The target was a DUF4783 domain-containing protein from Bacteroidota. The binding site lay across a set of its beta strands and adjoining loops, where aromatic and aliphatic side chains sat among serines and arginines. An 81-residue minibinder faced this surface with its second and third helices. All structures and outcomes here were predicted by a model rather than measured, and real binding may differ.

Target sequence: MKLTISILYFFFSLFFGSADIPEEIVTALKQGKSTELVKYFGEKVSVKISNQEDVLSKSQAEANIKYFFEKHAVKAFSSSHISSMNNSAQYITGSLETANGKFRVSILIRNNLISQFRIEDDNE

Starting binder: SLEEAERRAAIEARAEEKKNEYLPLLKRAKAEGASQEELEQMIFRFMPKFDKQIRKEFPKATDEEVSEAADEVLAVLKKVL

A model of the two together, with the target as the first chain:
Amino acid sequence: MKLTISILYFFFSLFFGSADIPEEIVTALKQGKSTELVKYFGEKVSVKISNQEDVLSKSQAEANIKYFFEKHAVKAFSSSHISSMNNSAQYITGSLETANGKFRVSILIRNNLISQFRIEDDNE
Amino acid sequence: SLEEAERRAAIEARAEEKKNEYLPLLKRAKAEGASQEELEQMIFRFMPKFDKQIRKEFPKATDEEVSEAADEVLAVLKKVL
Repeated sequence: MKLTISILYFFFSLFFGSADIPEEIVTALKQGKSTELVKYFGEKVSVKISNQEDVLSKSQAEANIKYFFEKHAVKAFSSSHISSMNNSAQYITGSLETANGKFRVSILIRNNLISQFRIEDDNE
Repeated sequence: SLEEAERRAAIEARAEEKKNEYLPLLKRAKAEGASQEELEQMIFRFMPKFDKQIRKEFPKATDEEVSEAADEVLAVLKKVL
């Protein structure tokens, strides 16, 4: 039993390595897949898309972002800034290129979960 | 290049100005009892606005140039936390 637990720790460490949550979120944005993003949502997420901002449940946030990606097929995402504010808070800023417009995306990560997700028109 | 160096210097000067405008607001909020979460949110709301304004004022700015300025501003603002 102790040996089995030690082997599990060892394989877990080798298999997953050090997680880089902001880079994983960037990867999900590049894919344009809300199902990948929802893995990083907190229980409540402040979502702003265009002029609408609200605090949503995880499932509501995913649905809103899914609808956005359905209307704006993602072509590319370029993170322009990934930085830490402290040990528990990080943010991402970047440009989202879609089939019908460019957008700025801003994401606040707190305790390895998305707490705020903002999509704004790049021209405004 | 010379053009790139001049653009970076101009962006840096504007970043300094914006930082000096916002830093007192953060310090005041902390002195008035704002939580760590509230201060983090203030920085988070500021940083995208800063990015947008720099890109509007310097249309030829590269992502690297904007990111460098953002890192310098953030390094100062986060000391309030």

The first step was F44->L/D51->N, both on helix 2. The binder's F44 had nestled among the target's Y91, S106, I107, L108, Q116 and R118, while D51 had formed a salt bridge with target R104. Predicted binding was far weaker than for the starting design, which remained the running best. The binder could no longer be placed reliably, so there were no new contacts to read. Leucine offers less surface than a phenyl ring and asparagine has no charge, so either edit could have been responsible.

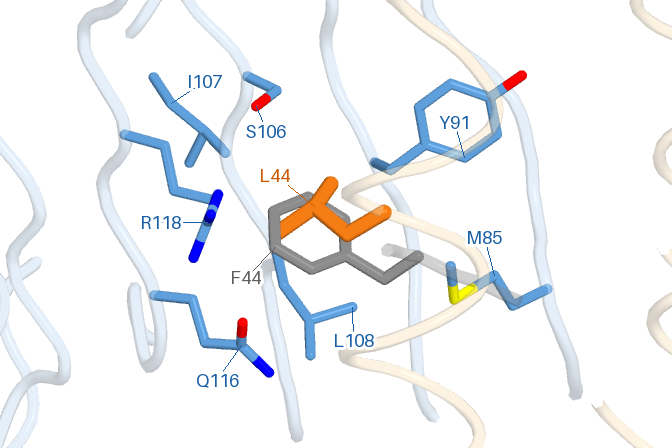
F44->L near target Y91, L108 and R118, with the old side chain in gray, the new one in orange and target residues in blue. Dashes in these pictures mark polar contacts in a single prediction; a bond that most other predictions lack is treated as absent in the text.

Next came R45->K/D71->T. On helix 2, R45 had paired with target E53 while lying against the similarly charged R118; on helix 3, D71 had rested on target H81 and hydrogen-bonded to it. Predicted binding was essentially unchanged, and the edits were not kept. K45 lost the salt bridge but stayed near R118, and T71 still hydrogen-bonded to H81. The bridge to E53 therefore seemed to be worth little.

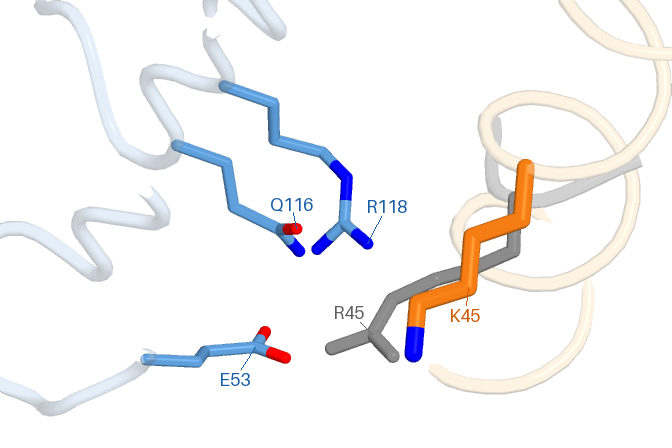
R45->K beside target E53, Q116 and R118.

The third step was a single edit on helix 3, S67->R, at a serine that had hydrogen-bonded to the backbone of target S80. Predicted binding was greatly improved, and this became the running best. The contacts did not explain the gain: R67 only grazed target S80 and H81, and the binder's P48 eased away from target S106.

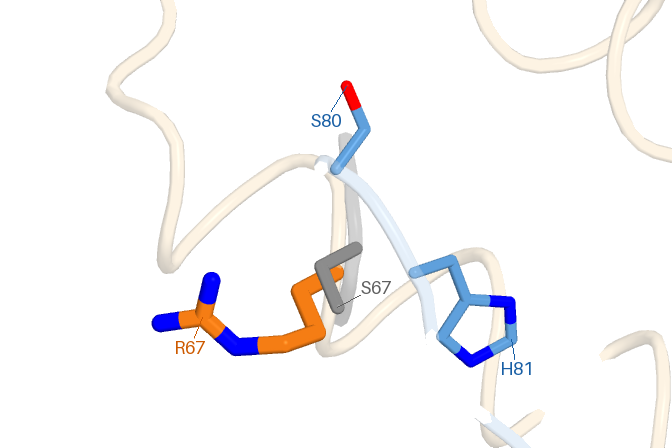
S67->R beside target S80 and H81.

On that background, F44->L/R67->V replaced the ring lying among target Y91, L108 and their neighbours, along with the arginine skimming target S80 and H81. Predicted binding fell sharply, and both edits were dropped. No dependable bound structure emerged. Valine may have undone the gain at position 67, but both variants containing L44 had now failed in the same way, which cast suspicion on the loss of the ring.

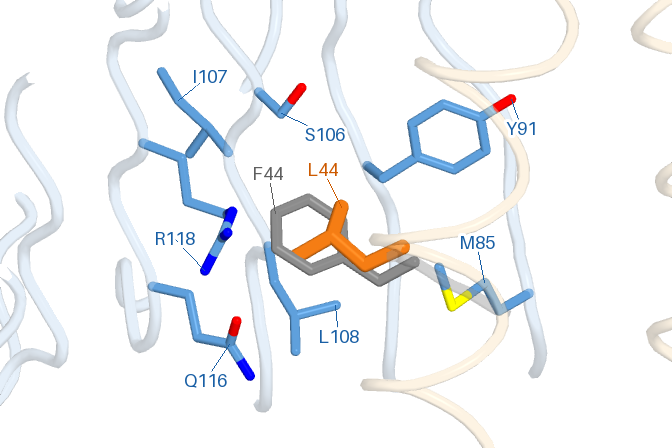
F44->L among target Y91, S106, L108 and Q116.

In R45->N/A70->G, the binder gave up the arginine that reached target E53 and R118, and a helix 3 methyl group that sat against target H81. Predicted binding was about the same, so the running best stood. N45 hydrogen-bonded to R118 and G70 hardly reached H81, while binder P48 and L81 settled against target S106 and N86, respectively. Exchanging a repulsion for a hydrogen bond plausibly offset what was lost.

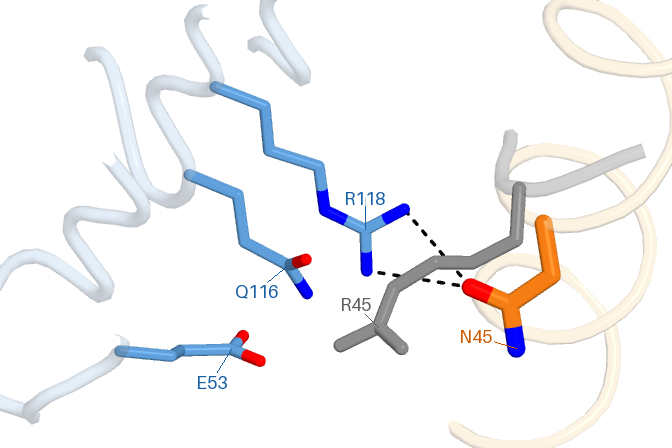
R45->N with target E53, Q116 and R118.

The sixth step, D51->Y, put an aromatic ring in place of the carboxylate paired with target R104. Predicted binding was much weaker, and the aspartate stayed. The tyrosine lay against target T93 and R104, and contacts along helix 3 shifted, with binder A70 leaving target H81. Because this edit came alone, it was good evidence that packing at this position could not substitute for an opposite charge facing R104.

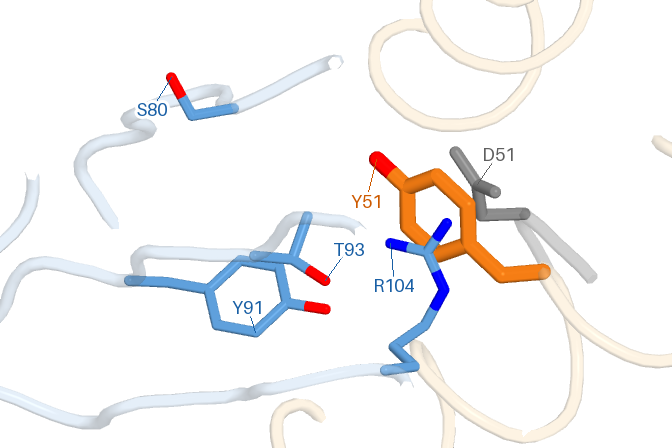
D51->Y near target S80, Y91, T93 and R104.

Q36->H/K78->H followed. Q36, on helix 2, had only brushed target N86; K78, late in helix 3, had lain along target M85 and hydrogen-bonded to the backbone of S84. The pair reduced predicted binding substantially and was discarded. H36 found no lasting partner, while H78 turned to target Y91, touching it and forming a hydrogen bond. Binder E40 also lost its contacts with target M85 and N86. Histidine may have lacked the reach to do the lysine's job, though the edits were not separated.

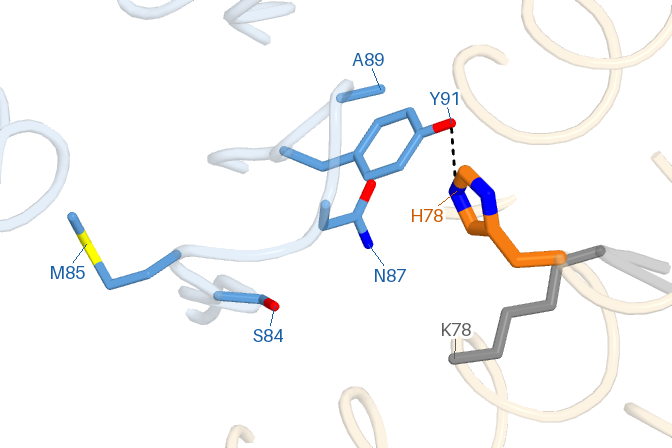
K78->H near target S84, M85 and Y91.

The eighth step shortened two helix 2 side chains, E40->D/M47->G. E40 had touched target M85 and A89, hydrogen-bonded to N86 and formed a salt bridge with R110, while M47 had leaned on target Y91. Predicted binding was far weaker, and neither edit survived. The model gave no trustworthy arrangement of the complex. Aspartate might have fallen short of the glutamate's partners, and glycine both removes packing and tends to destabilize a helix.

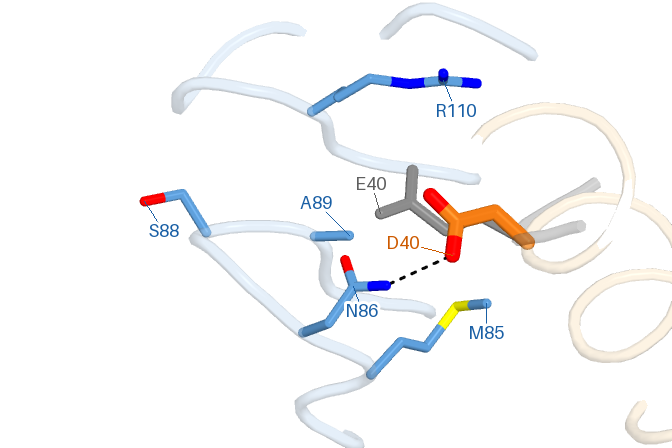
E40->D among target M85, N86, A89 and R110.

E37->R/L74->F changed a helix 2 glutamate that lay against target R110, with a backbone hydrogen bond to it, and a helix 3 leucine that touched target H81 and Y91. The result was a large reduction in predicted binding, leaving the running best in place. R37 still touched R110, but now set one positive charge beside another. F74 spread across target H81, S83, S84, M85 and Y91. Repulsion was the simplest explanation, although the wider footprint of F74 could also have meant crowding.

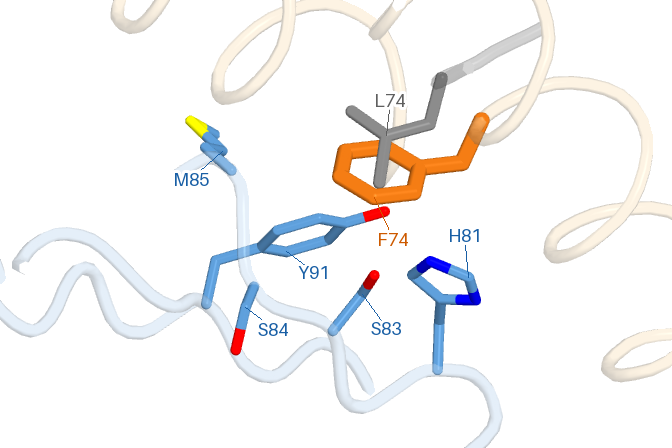
L74->F against target H81, S83, S84, M85 and Y91.

The tenth step, Q36->E/R45->N, revisited the glutamine at the fringe of target N86 and the arginine beside target E53 and R118. There was no appreciable change in predicted binding, and the edits were not carried forward. E36 gained a hydrogen bond to N86, and N45 again made one to R118. Such bonds often bring little net benefit because they replace bonds to water, and once more the bridge to E53 looked dispensable.

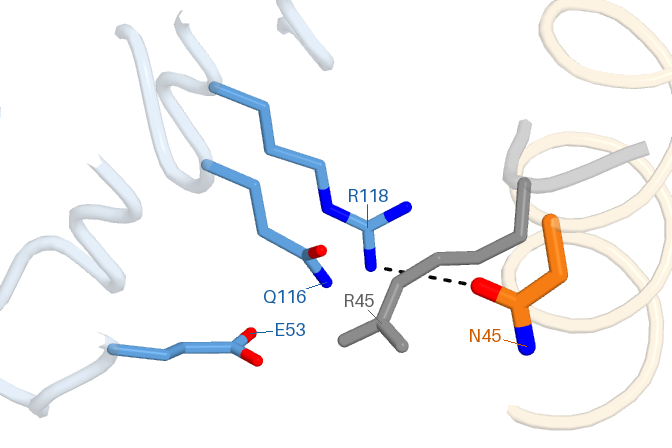
R45->N shown alongside target E53, Q116 and R118.

Q36->Y/A70->S placed a ring at that same light contact with target N86 and added a hydroxyl to the alanine resting on target H81. Predicted binding was greatly reduced, so the variant was set aside. Y36 both lay against N86 and hydrogen-bonded to it, but S70 scarcely met H81, and binder E40 and L81 lost their packing against target A89 and M85, respectively. The added local contact may have come at the price of the binder's overall seating; which edit caused that was unclear.

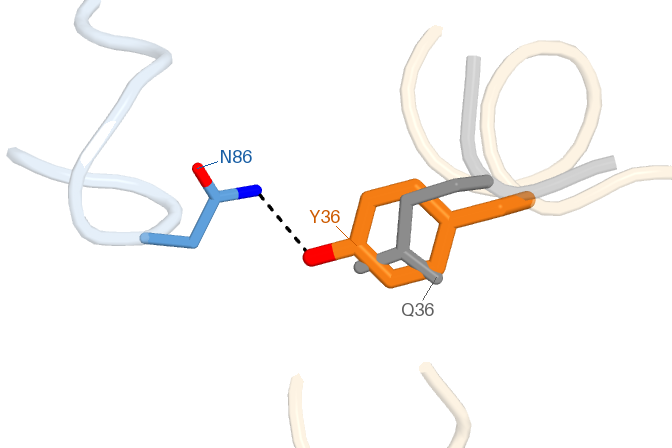
Q36->Y beside target N86.

The twelfth step was I43->S/A70->V. I43, on helix 2, had pressed against target M85, and A70 against target H81. This variant had much weaker predicted binding and was not retained. Both new side chains kept those partners, yet on helix 2, E40 came off target M85 and Q41 lost a hydrogen bond to target Q116. Serine was probably a poor hydrophobic partner for methionine, and the branched valine may have been awkward in a space that suited alanine.

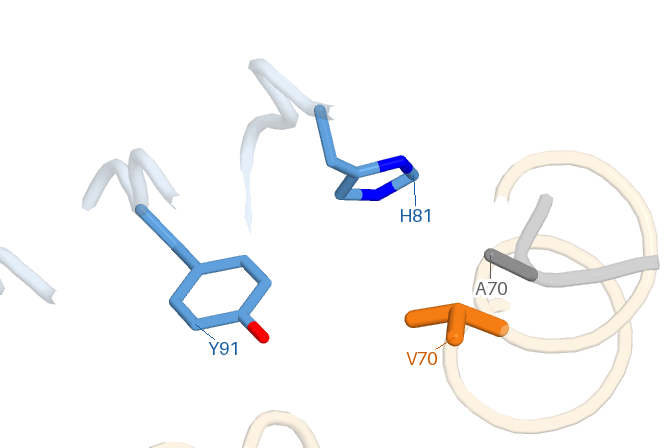
A70->V near target H81 and Y91.

I43->W/L74->G enlarged the residue facing target M85 and removed the side chain touching target H81 and Y91. Predicted binding dropped steeply, and the running best was unaffected. The binder's position was too uncertain for contacts to be assigned. Tryptophan may not have fitted, while glycine could have left a gap and loosened helix 3.

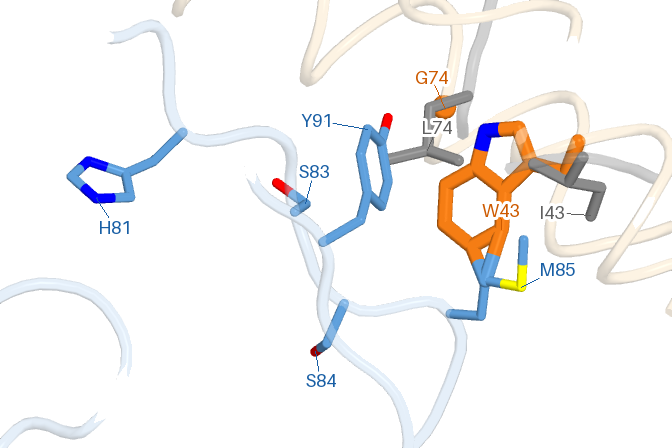
I43->W/L74->G with target H81, M85 and Y91.

R45->W, made alone, altered the arginine that bridged to target E53 and lay against R118. Predicted binding was far weaker, and the tryptophan was rejected. W45 made only glancing contact with R118. Since the lysine and asparagine variants had lost the E53 bridge without evident cost, the likelier problem was a bulky, rigid ring in a polar spot.

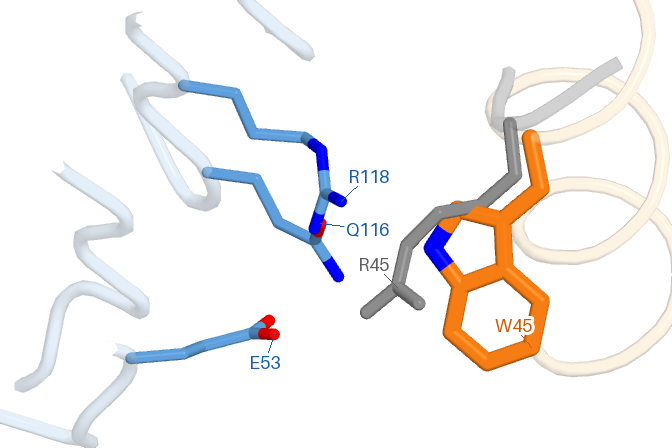
R45->W near target E53, Q116 and R118.

The fifteenth step, D63->A/R67->Y, lay wholly on helix 3. D63 had no consistent partner on the target, and R67 had only skimmed target S80 and H81. Predicted binding was stronger, and both edits entered the running best. Y67 lay against target S79 and H81 and hydrogen-bonded to R104 and the backbone of S79, while A63 just reached S79. Binder D71 also gained packing against target H81 and a hydrogen bond to S83. The contacts pointed to tyrosine, whose ring and hydroxyl suit such a mixed surface, but a contribution from A63 could not be excluded.

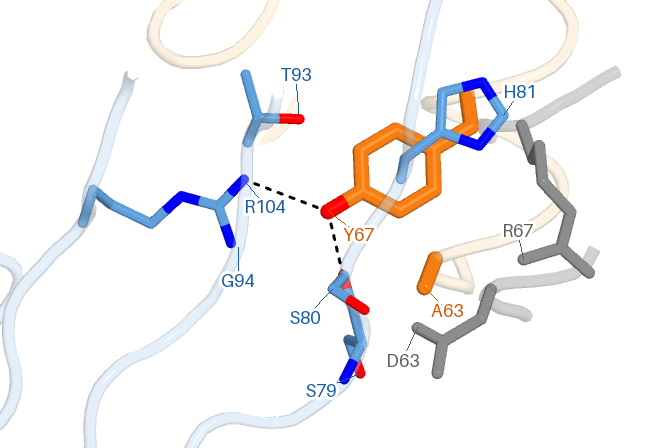
D63->A/R67->Y near target S79, S80, H81 and R104.

Q41->V/P48->V then changed two helix 2 residues that were only lightly engaged, Q41 with target L108 and Q116, and P48 with target S106. The pair improved predicted binding and became the new running best. Contacts remained faint: V41 had the same neighbours, and V48 brushed target S106, R118 and E120, although binder R45 gained a hydrogen bond to target Q116. These small changes hardly accounted for the result. Replacing a proline restores a backbone amide hydrogen and may have steadied the helix, but neither valine was tested alone.

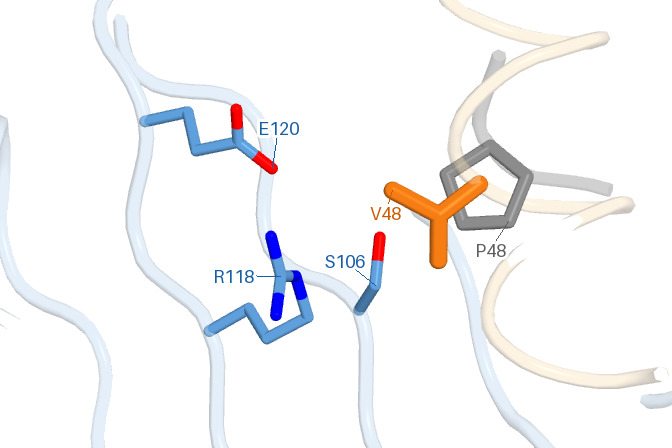
P48->V beside target S106, R118 and E120.

E37->D/F44->S shortened the glutamate now salt-bridged to target R110 and replaced the ring seated among target Y91, S106, I107, L108, Q116 and R118. Predicted binding was reduced by a wide margin, and the edits were dropped. D37 preserved the salt bridge. S44 touched Y91 and L108 and hydrogen-bonded to Q116, but lost the ring's other partners. Reduced packing at position 44 was thus the likelier cause, consistent with both leucine variants.

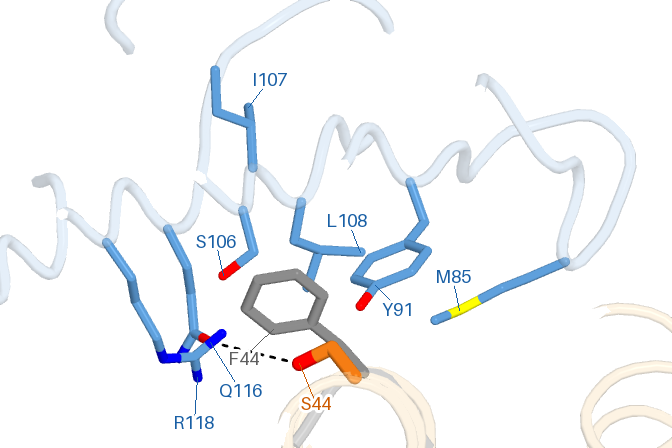
F44->S among target Y91, S106, L108, Q116 and R118.

In R45->N/Y67->K, the outgoing arginine had been bonded to target E53 and Q116, and the tyrosine had engaged target S79, H81 and R104. Predicted binding was weaker, so the running best held. N45 made its familiar hydrogen bond to target R118, whereas K67 kept only the contact with H81. As N45 had been tolerated twice before, the loss probably came from giving up the tyrosine's packing and hydrogen bonds.

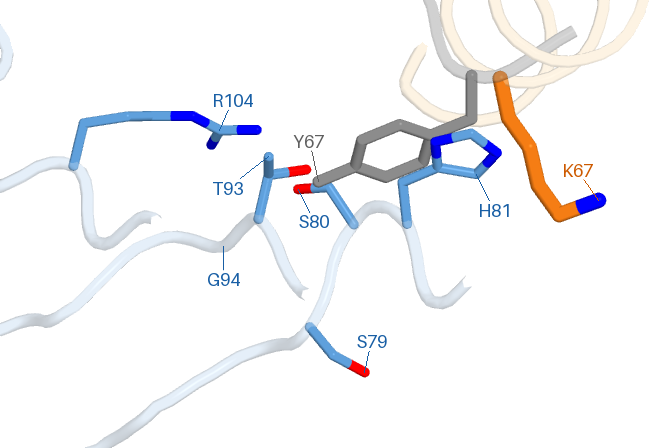
Y67->K near target S79, H81 and R104.

The best design overall was the one from the sixteenth step. It differed from the start by Q41->V/P48->V/D63->A/S67->Y, with position 67 having passed through arginine, and it had a confidently modelled interface and far stronger predicted binding.

Final binder: SLEEAERRAAIEARAEEKKNEYLPLLKRAKAEGASQEELEVMIFRFMVKFDKQIRKEFPKATAEEVYEAADEVLAVLKKVL

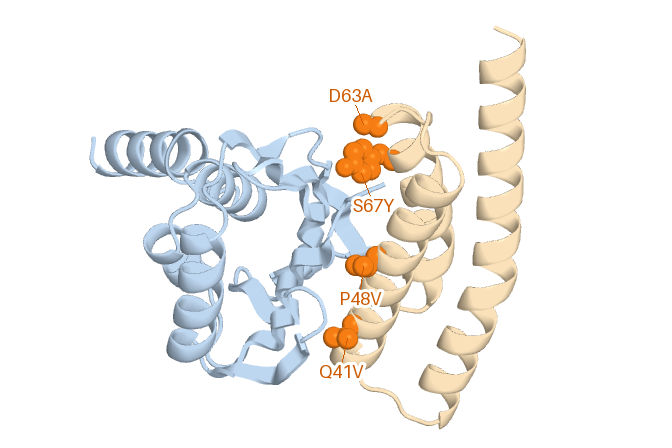
The whole final complex, with the target in pale blue, the binder in pale orange and side chains that differ from the start as orange spheres.

Taken together, the predictions favored a hydrophobic centre flanked by acidic residues. At the centre, binder F44 lay among target Y91, L108 and their neighbours, supported by M47 and L74 against target Y91 and by I43 against target M85. Around it, binder E37 and E40 met target R110, D51 met target R104, and the long K78 reached the target backbone at S84. Of these, only D51 was tested alone. The best-ranked designs also had tyrosine at binder position 67, facing target S79, H81 and R104, together with A63, and the valine pair at 41 and 48 added to that.

Binder position 45 accepted arginine, lysine or asparagine but not tryptophan, and position 70 appeared to suit alanine or glycine. The predictions disfavored variants that shrank F44, removed the acids facing the target's R104 and R110, or cut the central hydrophobic side chains down to serine or glycine, and extra contacts from a new aromatic ring were no guarantee of stronger predicted binding.